The binder covers a surface of ketosamine-3-kinase from Bacteroidota where glycine-rich loops run among aromatic side chains, offering both exposed backbone for hydrogen bonds and greasy patches for packing. It is a helical minibinder of 92 residues.

The target sequence: MIALNFQNEIAKALSKNIDEEVSILKVASVSGGSINDAYCLTTNQGMYFIKTNQANRYPFMFDKEATGLDLLRNTDAIRIPKVVLSNKFEDTSFLILELIENSTPLPDFWSLFGKQLAQLHQNTNTSFGLEESNYIGSLPQQNNLHNNWIDFFIHERLKPQIKLARDNGKIDLSTITKFERLYTKLDEIFPEEPPALLHGDLWSGNFMVDEKGGPVIIDPAVYFGHREMDIAMTKLFGGFNQQLYQSYNEHFPLEKGWEQRVDICNLYPLMVHVNLFGGGYLEQVKSILNKF

The starting binder: MDDDDLTPEQRRREAEELEHHVAMLESAYQNMAFFAEAAGDNSAARKRHLERMGKLLEEIRRALEAVRKNPTPKRLRKLVRLIDKFMHMLRR

This is the structural model for those sequences.
């Protein structure tokens, strides 16, 4: 629940933002208790979605999320929840977004999703990375700029997670050695492509169906990278229909061998999961590395 | 790593991370179940698979509640084992 003094500050921030007096009528928790608490706010001026977390544990997390949402939304490729505002009250950060409620999907939902994702990935940049670091789940995500994908993948995606895992006793030396062998092979594995704007965290829990039955993507970890990273992550937990990939390929054909690159791309999110959760994720990493 | 070697604070921190992980698994499951109904990927085998996953999630929720009350090494190990089992089912 949100304390009354915090509710008053939220109402003040909303009132200033929309230039109308806002009163909070109801606060309802939304399921999915993560590092962020989430609520639906019912107000006299409409309904909103709000996320909160501890500001000192997650510095600038919601400012970075808001920037990423705006970057994705400004492409007009796929629906992104509108950012209303982000701010801080005492030691609590909060992010207010437009409320989107799941509705019945269109018959062609997956084909539309594939087309729109292809359109998103056609937004490019001169370098891989992003001007700022951000977050992947509760972990920092480095985004230093690089001129080629292989350098970026090694130095900004794999090595930071491997170092964290080593520092916390979550990875063994033989697995680290297998990663180093993989590095020598990456330029033969990946086709050269320009940097693409990515969602960066596109697993089956991070999309919704809007009121028109179309796709919405949420909770991004944006950067400019190899577009196959987003494709690979859709396969990590399953839950994406084959029509998405068919439509994607019709609008932005993937280079030959992309299906075999899924496991290599997913080494990054798997290592993120090793660092967050431990468990059987390291065995999945080892299984992939043993193929190379 | 042996859970018996963790301090009470380390066990509580592990419990928080496992709670976040369960929230992710719940979201993935909910979307899979939603689209199996809506999109017609609902063969008898798929329906049984989703039902088994749903029952395992109920078990995970109960194990998580026990961890919230008191994150003992035994309760943490049980929760991790159930989560790993669920992850294997998700990949199929």
């Amino acid at each position: 629940m949100i304390a009354l003094n915090f509710q008053n500050e939220i109402a003040k921030a909303l009132s200033k933002n929309i230039d109308e007096e806002v009163s909070i009528l109801k606060v309802a928790s939304v399921s999915g208790g993560s590092i962020n608490d989430a609520y639906c706010l019912t107000t006299n001026q409409g309904m909103y979605f709000i996320k909160t977390n501890q500001a000192n544990r997650y510095p600038f997390m919601f400012d970075k999320e808001a920037t990423g949402l705006d970057l994705l939304r400004n492409t007009d490729a796929i629906r992104i929840p509108k950012v209303v505002l982000s701010n801080k009250f005492e030691d609590t950060s909060f992010l207010i977004l437009e409320l989107i409620e799941n509705s019945t999907p269109l018959p062609d939902f997956w084909s539309l999703f594939g087309k729109q994702l292809a359109q998103l990935h056609q937004n490019t940049n001169t370098s891989f990375g992003l001007e700022e670091s951000n977050y992947i789940g509760s972990l920092p995500q480095q985004n230093n700029l690089h001129n080629n994908w292989i350098d970026f993948f090694i130095h900004e995606r794999l090595k930071p997670q491997i170092k964290l895992a080593r520092d916390n006793g979550k990875i063994d030396l033989s697995t680290i050695t297998k990663f180093e062998r993989l590095y020598t092979k990456l330029d033969e594995i990946f086709p050269e492509e320009p940097p693409a704007l990515l969602h960066g965290d596109l697993w089956s829990g991070n999309f919704m169906v809007d009121e028109k039955g179309g796709p919405v993507i949420i909770d991004p970890a944006v950067y400019f990278g190899h577009r196959e990273m987003d494709i690979a992550m859709t396969k990590l937990f399953g839950g994406f229909n084959q029509q998405l990939y068919q439509s994607y390929n019709e609008h932005f054909p993937l280079e030959k061998g992309w299906e075999q690159r899924v496991d290599i791309c997913n080494l990054y999110p798997l290592m993120v999961h090793v660092n967050l959760f431990g468990g059987g994720y390291l065995e999945q990493v080892k299984s992939i590395l043993n193929k190379f | 790593m042996d859970d018996d070697d963790l301090t009470p604070e380390q066990r509580r921190r592990e419990a928080e991370e496992l709670e976040h992980h369960v929230a992710m698994l719940e979201s993935a499951y909910q979307n899979m179940a939603f689209f199996a109904e809506a999109a017609g990927d609902n063969s008898a085998a798929r329906k049984r698979h989703l039902e088994r996953m749903g029952k395992l999630l109920e078990e995970i929720r109960r194990a998580l509640e026990a961890v919230r009350k008191n994150p003992t090494p035994k309760r943490l190990r049980k929760l991790v084992r159930l989560i790993d089992k669920f992850m294997h089912m998700l990949r199929r």

All structures here are computed, and every verdict on binding is a prediction from scoring a modeled interface, not a measurement. Each mutant is compared with the baseline, the best design so far.

## E17D and F35W

What do a shorter acid, E17D, and a larger ring, F35W, do in the binder's first helix? Predicted affinity holds steady, so neither is kept. Either acid only grazes the target's L276 and F277. Tryptophan lies against the same hydrophobic target patch as phenylalanine: P105, F109, W110, F207 and V209.

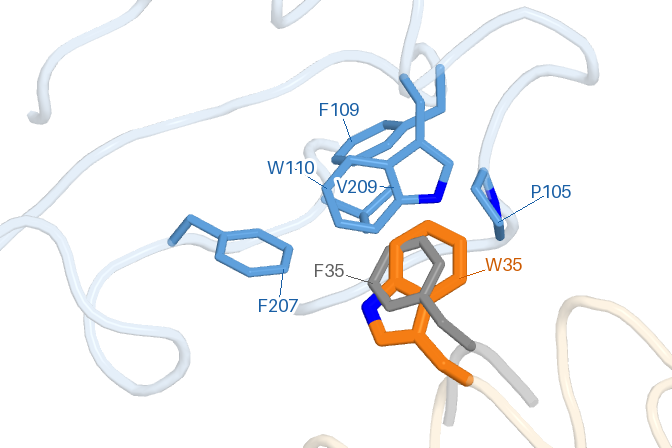
F35W beside target P105, F109, W110, F207 and V209, with the old side chain gray, the new one orange and target residues blue. Dashes in these pictures mark polar contacts in a single prediction; the text goes by what most predictions agree on, which may be fewer bonds.

## S27K and N31V

How does the first helix take S27K with N31V? Predicted affinity rises, and this mutant becomes the baseline. Where serine hardly reached the target's G205, the longer lysine packs against it and hydrogen-bonds to its backbone. Valine gives up asparagine's hydrogen bonds to the backbone of target S204 and F207, but rests against both residues. Added reach or nonpolar packing could explain the gain, though neither edit is tested alone.

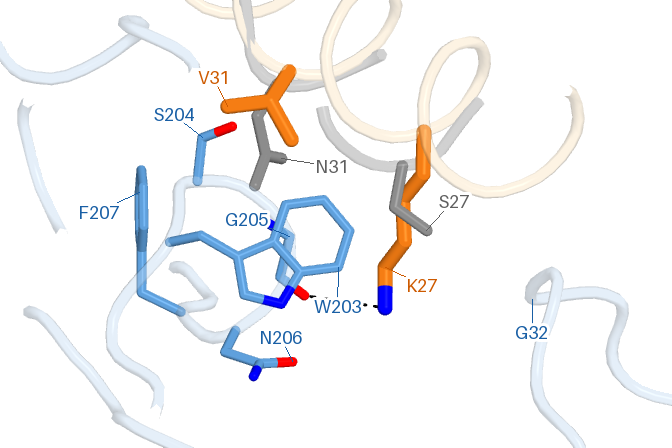
S27K and N31V near target W203, S204, G205 and F207.

## M32Q

What if M32Q puts a polar amide in the first helix? The mutant is superior by the score, and the edit carries forward. Methionine only brushed the target's G239, whereas glutamine packs there and hydrogen-bonds to the backbone of target F237. An amide seems to suit this loop's exposed backbone, even though the binder's M87 loses its contact with F237.

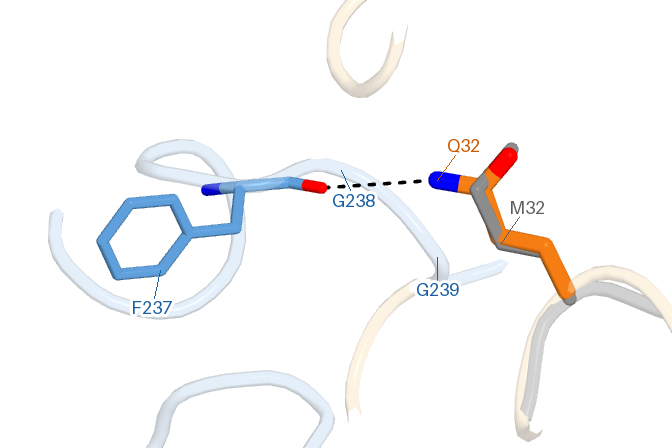
M32Q beside target F237, G238 and G239.

## F35Y

Does one added hydroxyl, F35Y, matter? Predicted affinity falls sharply, so phenylalanine stays. Of the target's hydrophobic patch, tyrosine holds only W110, and the binder's L25 also loses target F237. The likely reason is that a polar tip is costly to bury among these nonpolar side chains.

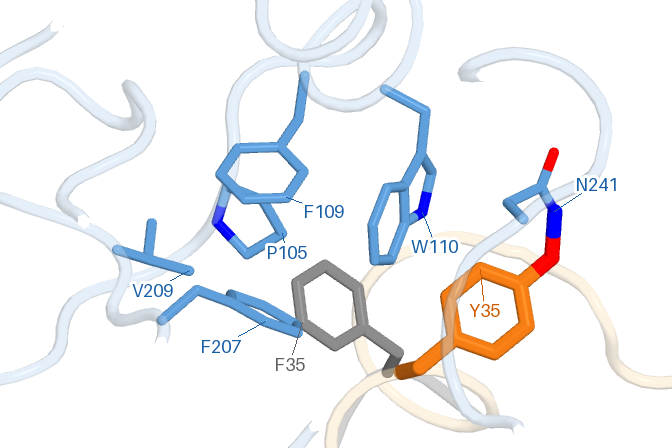
F35Y with target P105, F109, W110, F207, V209 and N241.

## H21E

What happens when H21E swaps a first-helix ring for an acid? The score is about level, and the baseline stands. Like histidine, glutamate lies against the target's F277 and Y281 and hydrogen-bonds to Y281. Shifts elsewhere, including a new salt bridge from binder E17 to target K170, bring no net benefit.

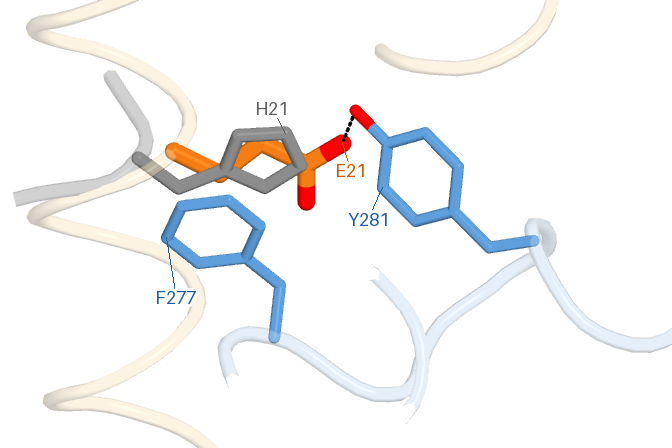
H21E next to target F277 and Y281.

## M87W

How does a bulkier residue, M87W, fare in the third helix? Predicted affinity rises, giving a new baseline. In the previous one, methionine packed only against the target's Y281. Tryptophan keeps that contact, extends to target F237, L270 and Q284, and hydrogen-bonds to the backbone of L236. Its broad ring and NH donor apparently outweigh the hydrogen bonds that binder R91 loses to target L236 and Q284.

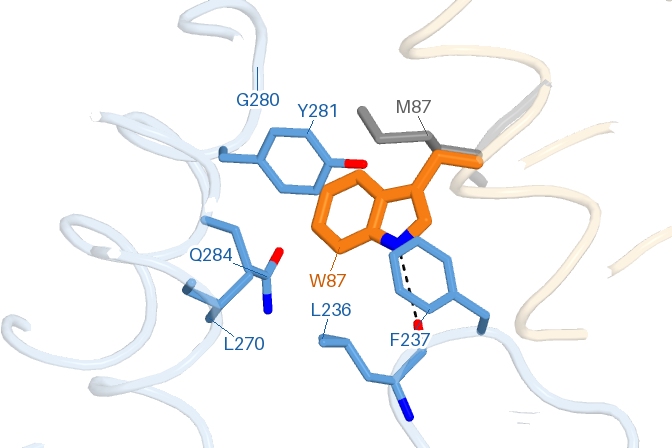
M87W among target L236, F237, L270, Y281 and Q284.

## R11A

What comes of removing a charge early in the first helix with R11A? Predicted affinity barely moves, and the edit is dropped. Neither arginine nor alanine makes lasting contact with the target.

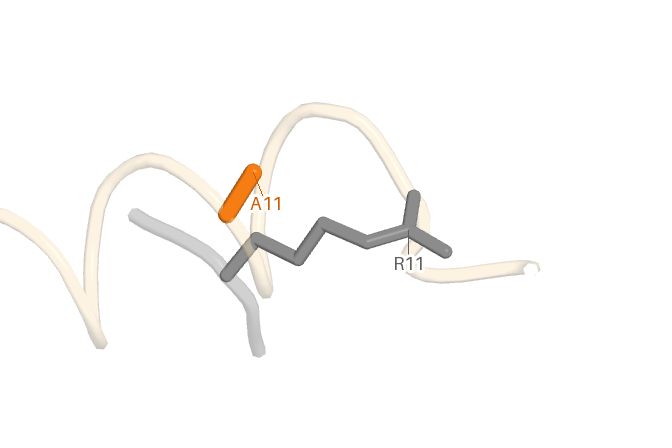
R11A, with no target residue close enough to draw.

## E65A

And trimming an acid from the second helix with E65A? The mutant roughly ties with the baseline, which stays. Alanine generally suits helices, but this position does not engage the target before or after.

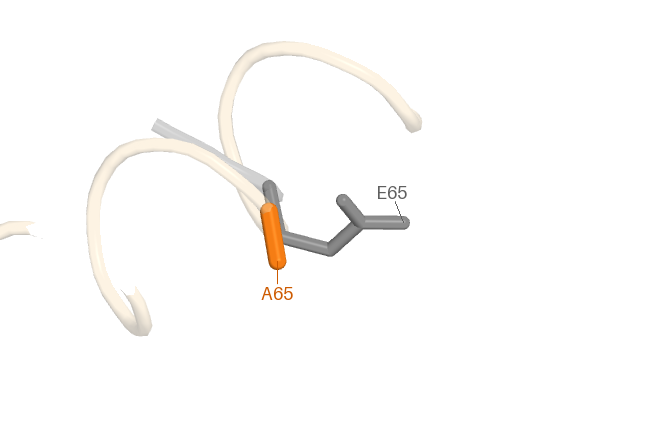
E65A, with no target residue in range.

## E59R and R61H

Do a charge reversal, E59R, and the nearby R61H make a difference? By the score they do not, and neither is retained. Both second-helix positions remain out of steady contact, so the altered charges have no evident target partner.

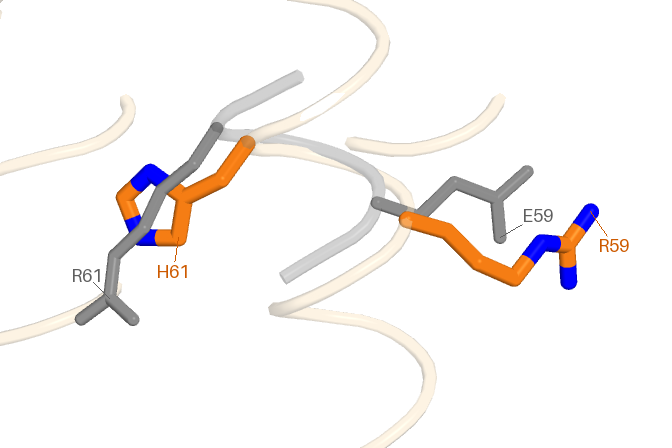
E59R and R61H, with no target residue nearby.

## H20I and F34H

What if the first helix loses one histidine and gains another, through H20I and F34H? Predicted affinity is essentially unchanged, and so the baseline remains. Isoleucine covers the target's G33, S34 and I35, as histidine did. At binder position 34, packing against target P105 gives way to a hydrogen bond with the backbone of S103, possibly an even trade.

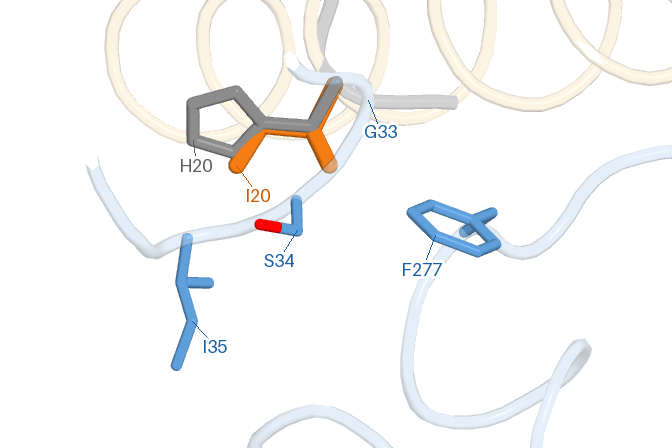
H20I beside target G33, S34, I35 and F277.

## L18A and E19Q

How do the neighboring first-helix edits L18A and E19Q play out? The mutant scores much like the baseline and is set aside. Alanine loses leucine's faint touch on target F277, while binder position 19 has no stable partner either way. Binder L90 also slips off target F237, at no apparent cost.

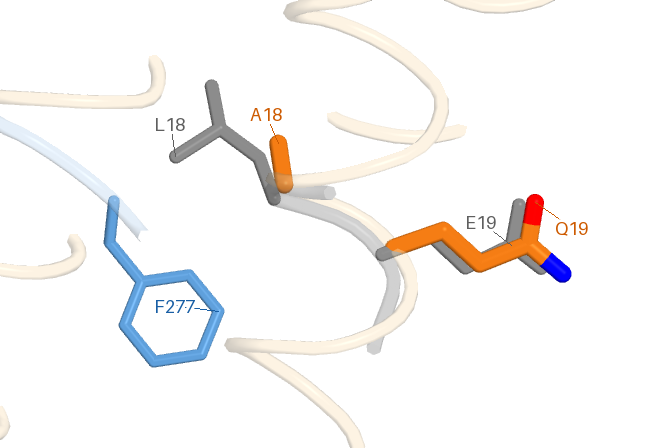
L18A and E19Q with target F277.

## A28H

What does a larger, polar side chain do midway along the first helix, in A28H? This mutant is far inferior by the score, so alanine stays. Its methyl group sits against the target's W203. Histidine leaves that contact, hydrogen-bonds to target S204 and the F237 backbone, and leans on F237.

Meanwhile, binder L25 and Q32 lose their packing, and binder W87 loses its hydrogen bond to target L236. The ring probably crowds a tight spot, making its own bonds at the expense of others.

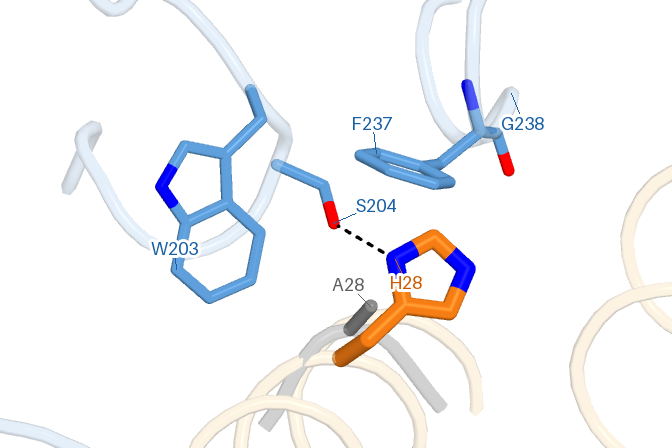
A28H among target W203, S204, F237 and G238.

## K85E

Does flipping a third-helix charge with K85E register? Predicted affinity stays about where it was, and lysine is retained. Although close in sequence to the binder's W87, this position has no persistent target contact with either charge.

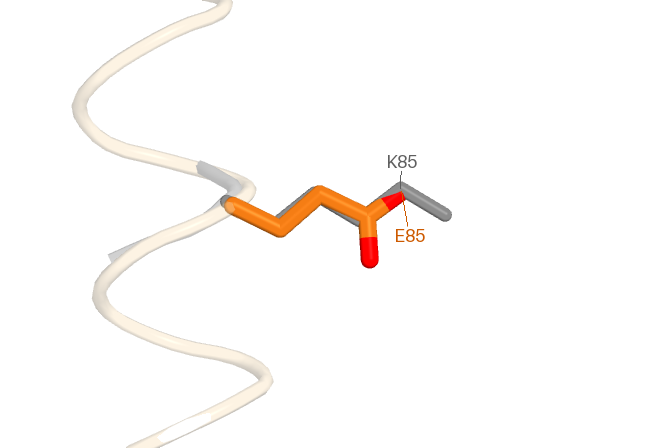
K85E, with no target residue near enough to show.

## D2G and A23T

What about D2G in the binder's opening loop, together with A23T in the first helix? The score hardly shifts, and both are left behind. Position 2 makes no steady contact, and threonine skims the target's G32 and G33 just as alanine does.

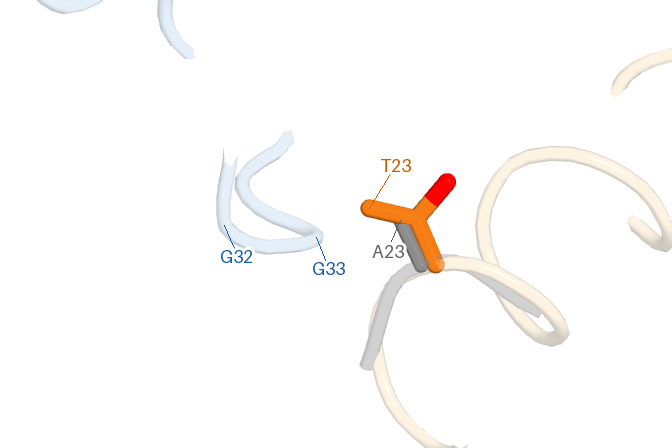
A23T near target G32 and G33.

## H20I

How does H20I behave on its own? Predicted affinity is flat, so histidine remains. This time isoleucine only brushes the target's G33, S34, I35 and F277, suggesting that histidine's closer fit against the G33 to I35 loop is not essential.

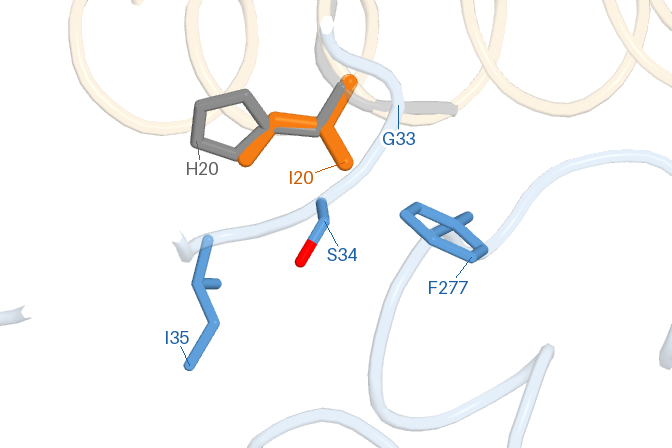
H20I with target G33, S34, I35 and F277.

## F35R

What follows when F35R replaces the ring with a positive charge? Predicted affinity falls steeply, and the edit is discarded. Arginine abandons the hydrophobic patch for the target's G239 and N241, plausibly because its charge resists burial. Other contacts rearrange too, with binder A28 losing target W203 and binder Q32 losing target G239.

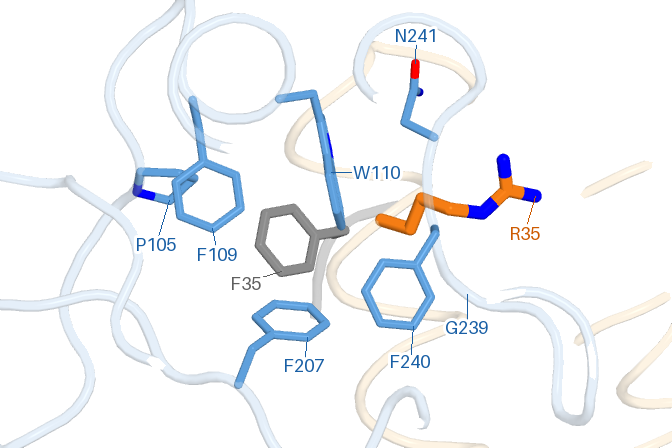
F35R with target P105, F109, W110, F207, G239 and N241.

## L18E and F35W

Where does pairing L18E with F35W lead? The mutant is on a par with the baseline by the score and does not replace it. Glutamate, like leucine, scarcely meets target F277. Tryptophan again preserves phenylalanine's contacts with the hydrophobic patch, which seems to accept the larger ring without rewarding it.

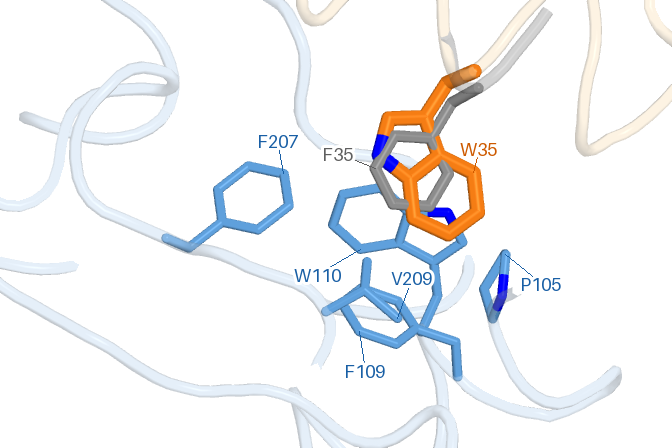
F35W against target P105, F109, W110, F207 and V209.

## What this target wants

The best design carries S27K, N31V, M32Q and M87W, and its predicted affinity is far above that of the start.

Its sequence: MDDDDLTPEQRRREAEELEHHVAMLEKAYQVQAFFAEAAGDNSAARKRHLERMGKLLEEIRRALEAVRKNPTPKRLRKLVRLIDKFWHMLRR

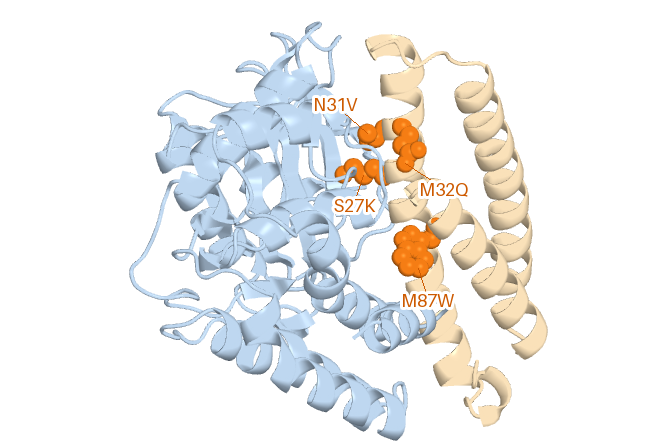
The final complex, with the target pale blue, the binder pale orange and the side chains that differ from the start as orange spheres.

The predictions favor an interface carried by the binder's first helix and the end of its third. Binder position 35 needs a largely nonpolar aromatic ring for the patch around target W110 and F207: phenylalanine serves, and tryptophan appears tolerated. At binder position 87, tryptophan is preferred to methionine, spanning target F237 and Y281 while bonding to backbone.

The predictions also favor long polar side chains that reach the backbone of target loops, namely glutamine at binder position 32 and lysine at 27, the latter supported only together with valine at 31. Binder H21, M24 and L25 add packing against target aromatics, although glutamate does about as well at 21 and the other two are untested.

The edits to avoid are tyrosine or arginine at binder position 35 and histidine at 28, where a small side chain seems to fit best. Changing residues that graze or miss the target leaves predicted affinity much the same.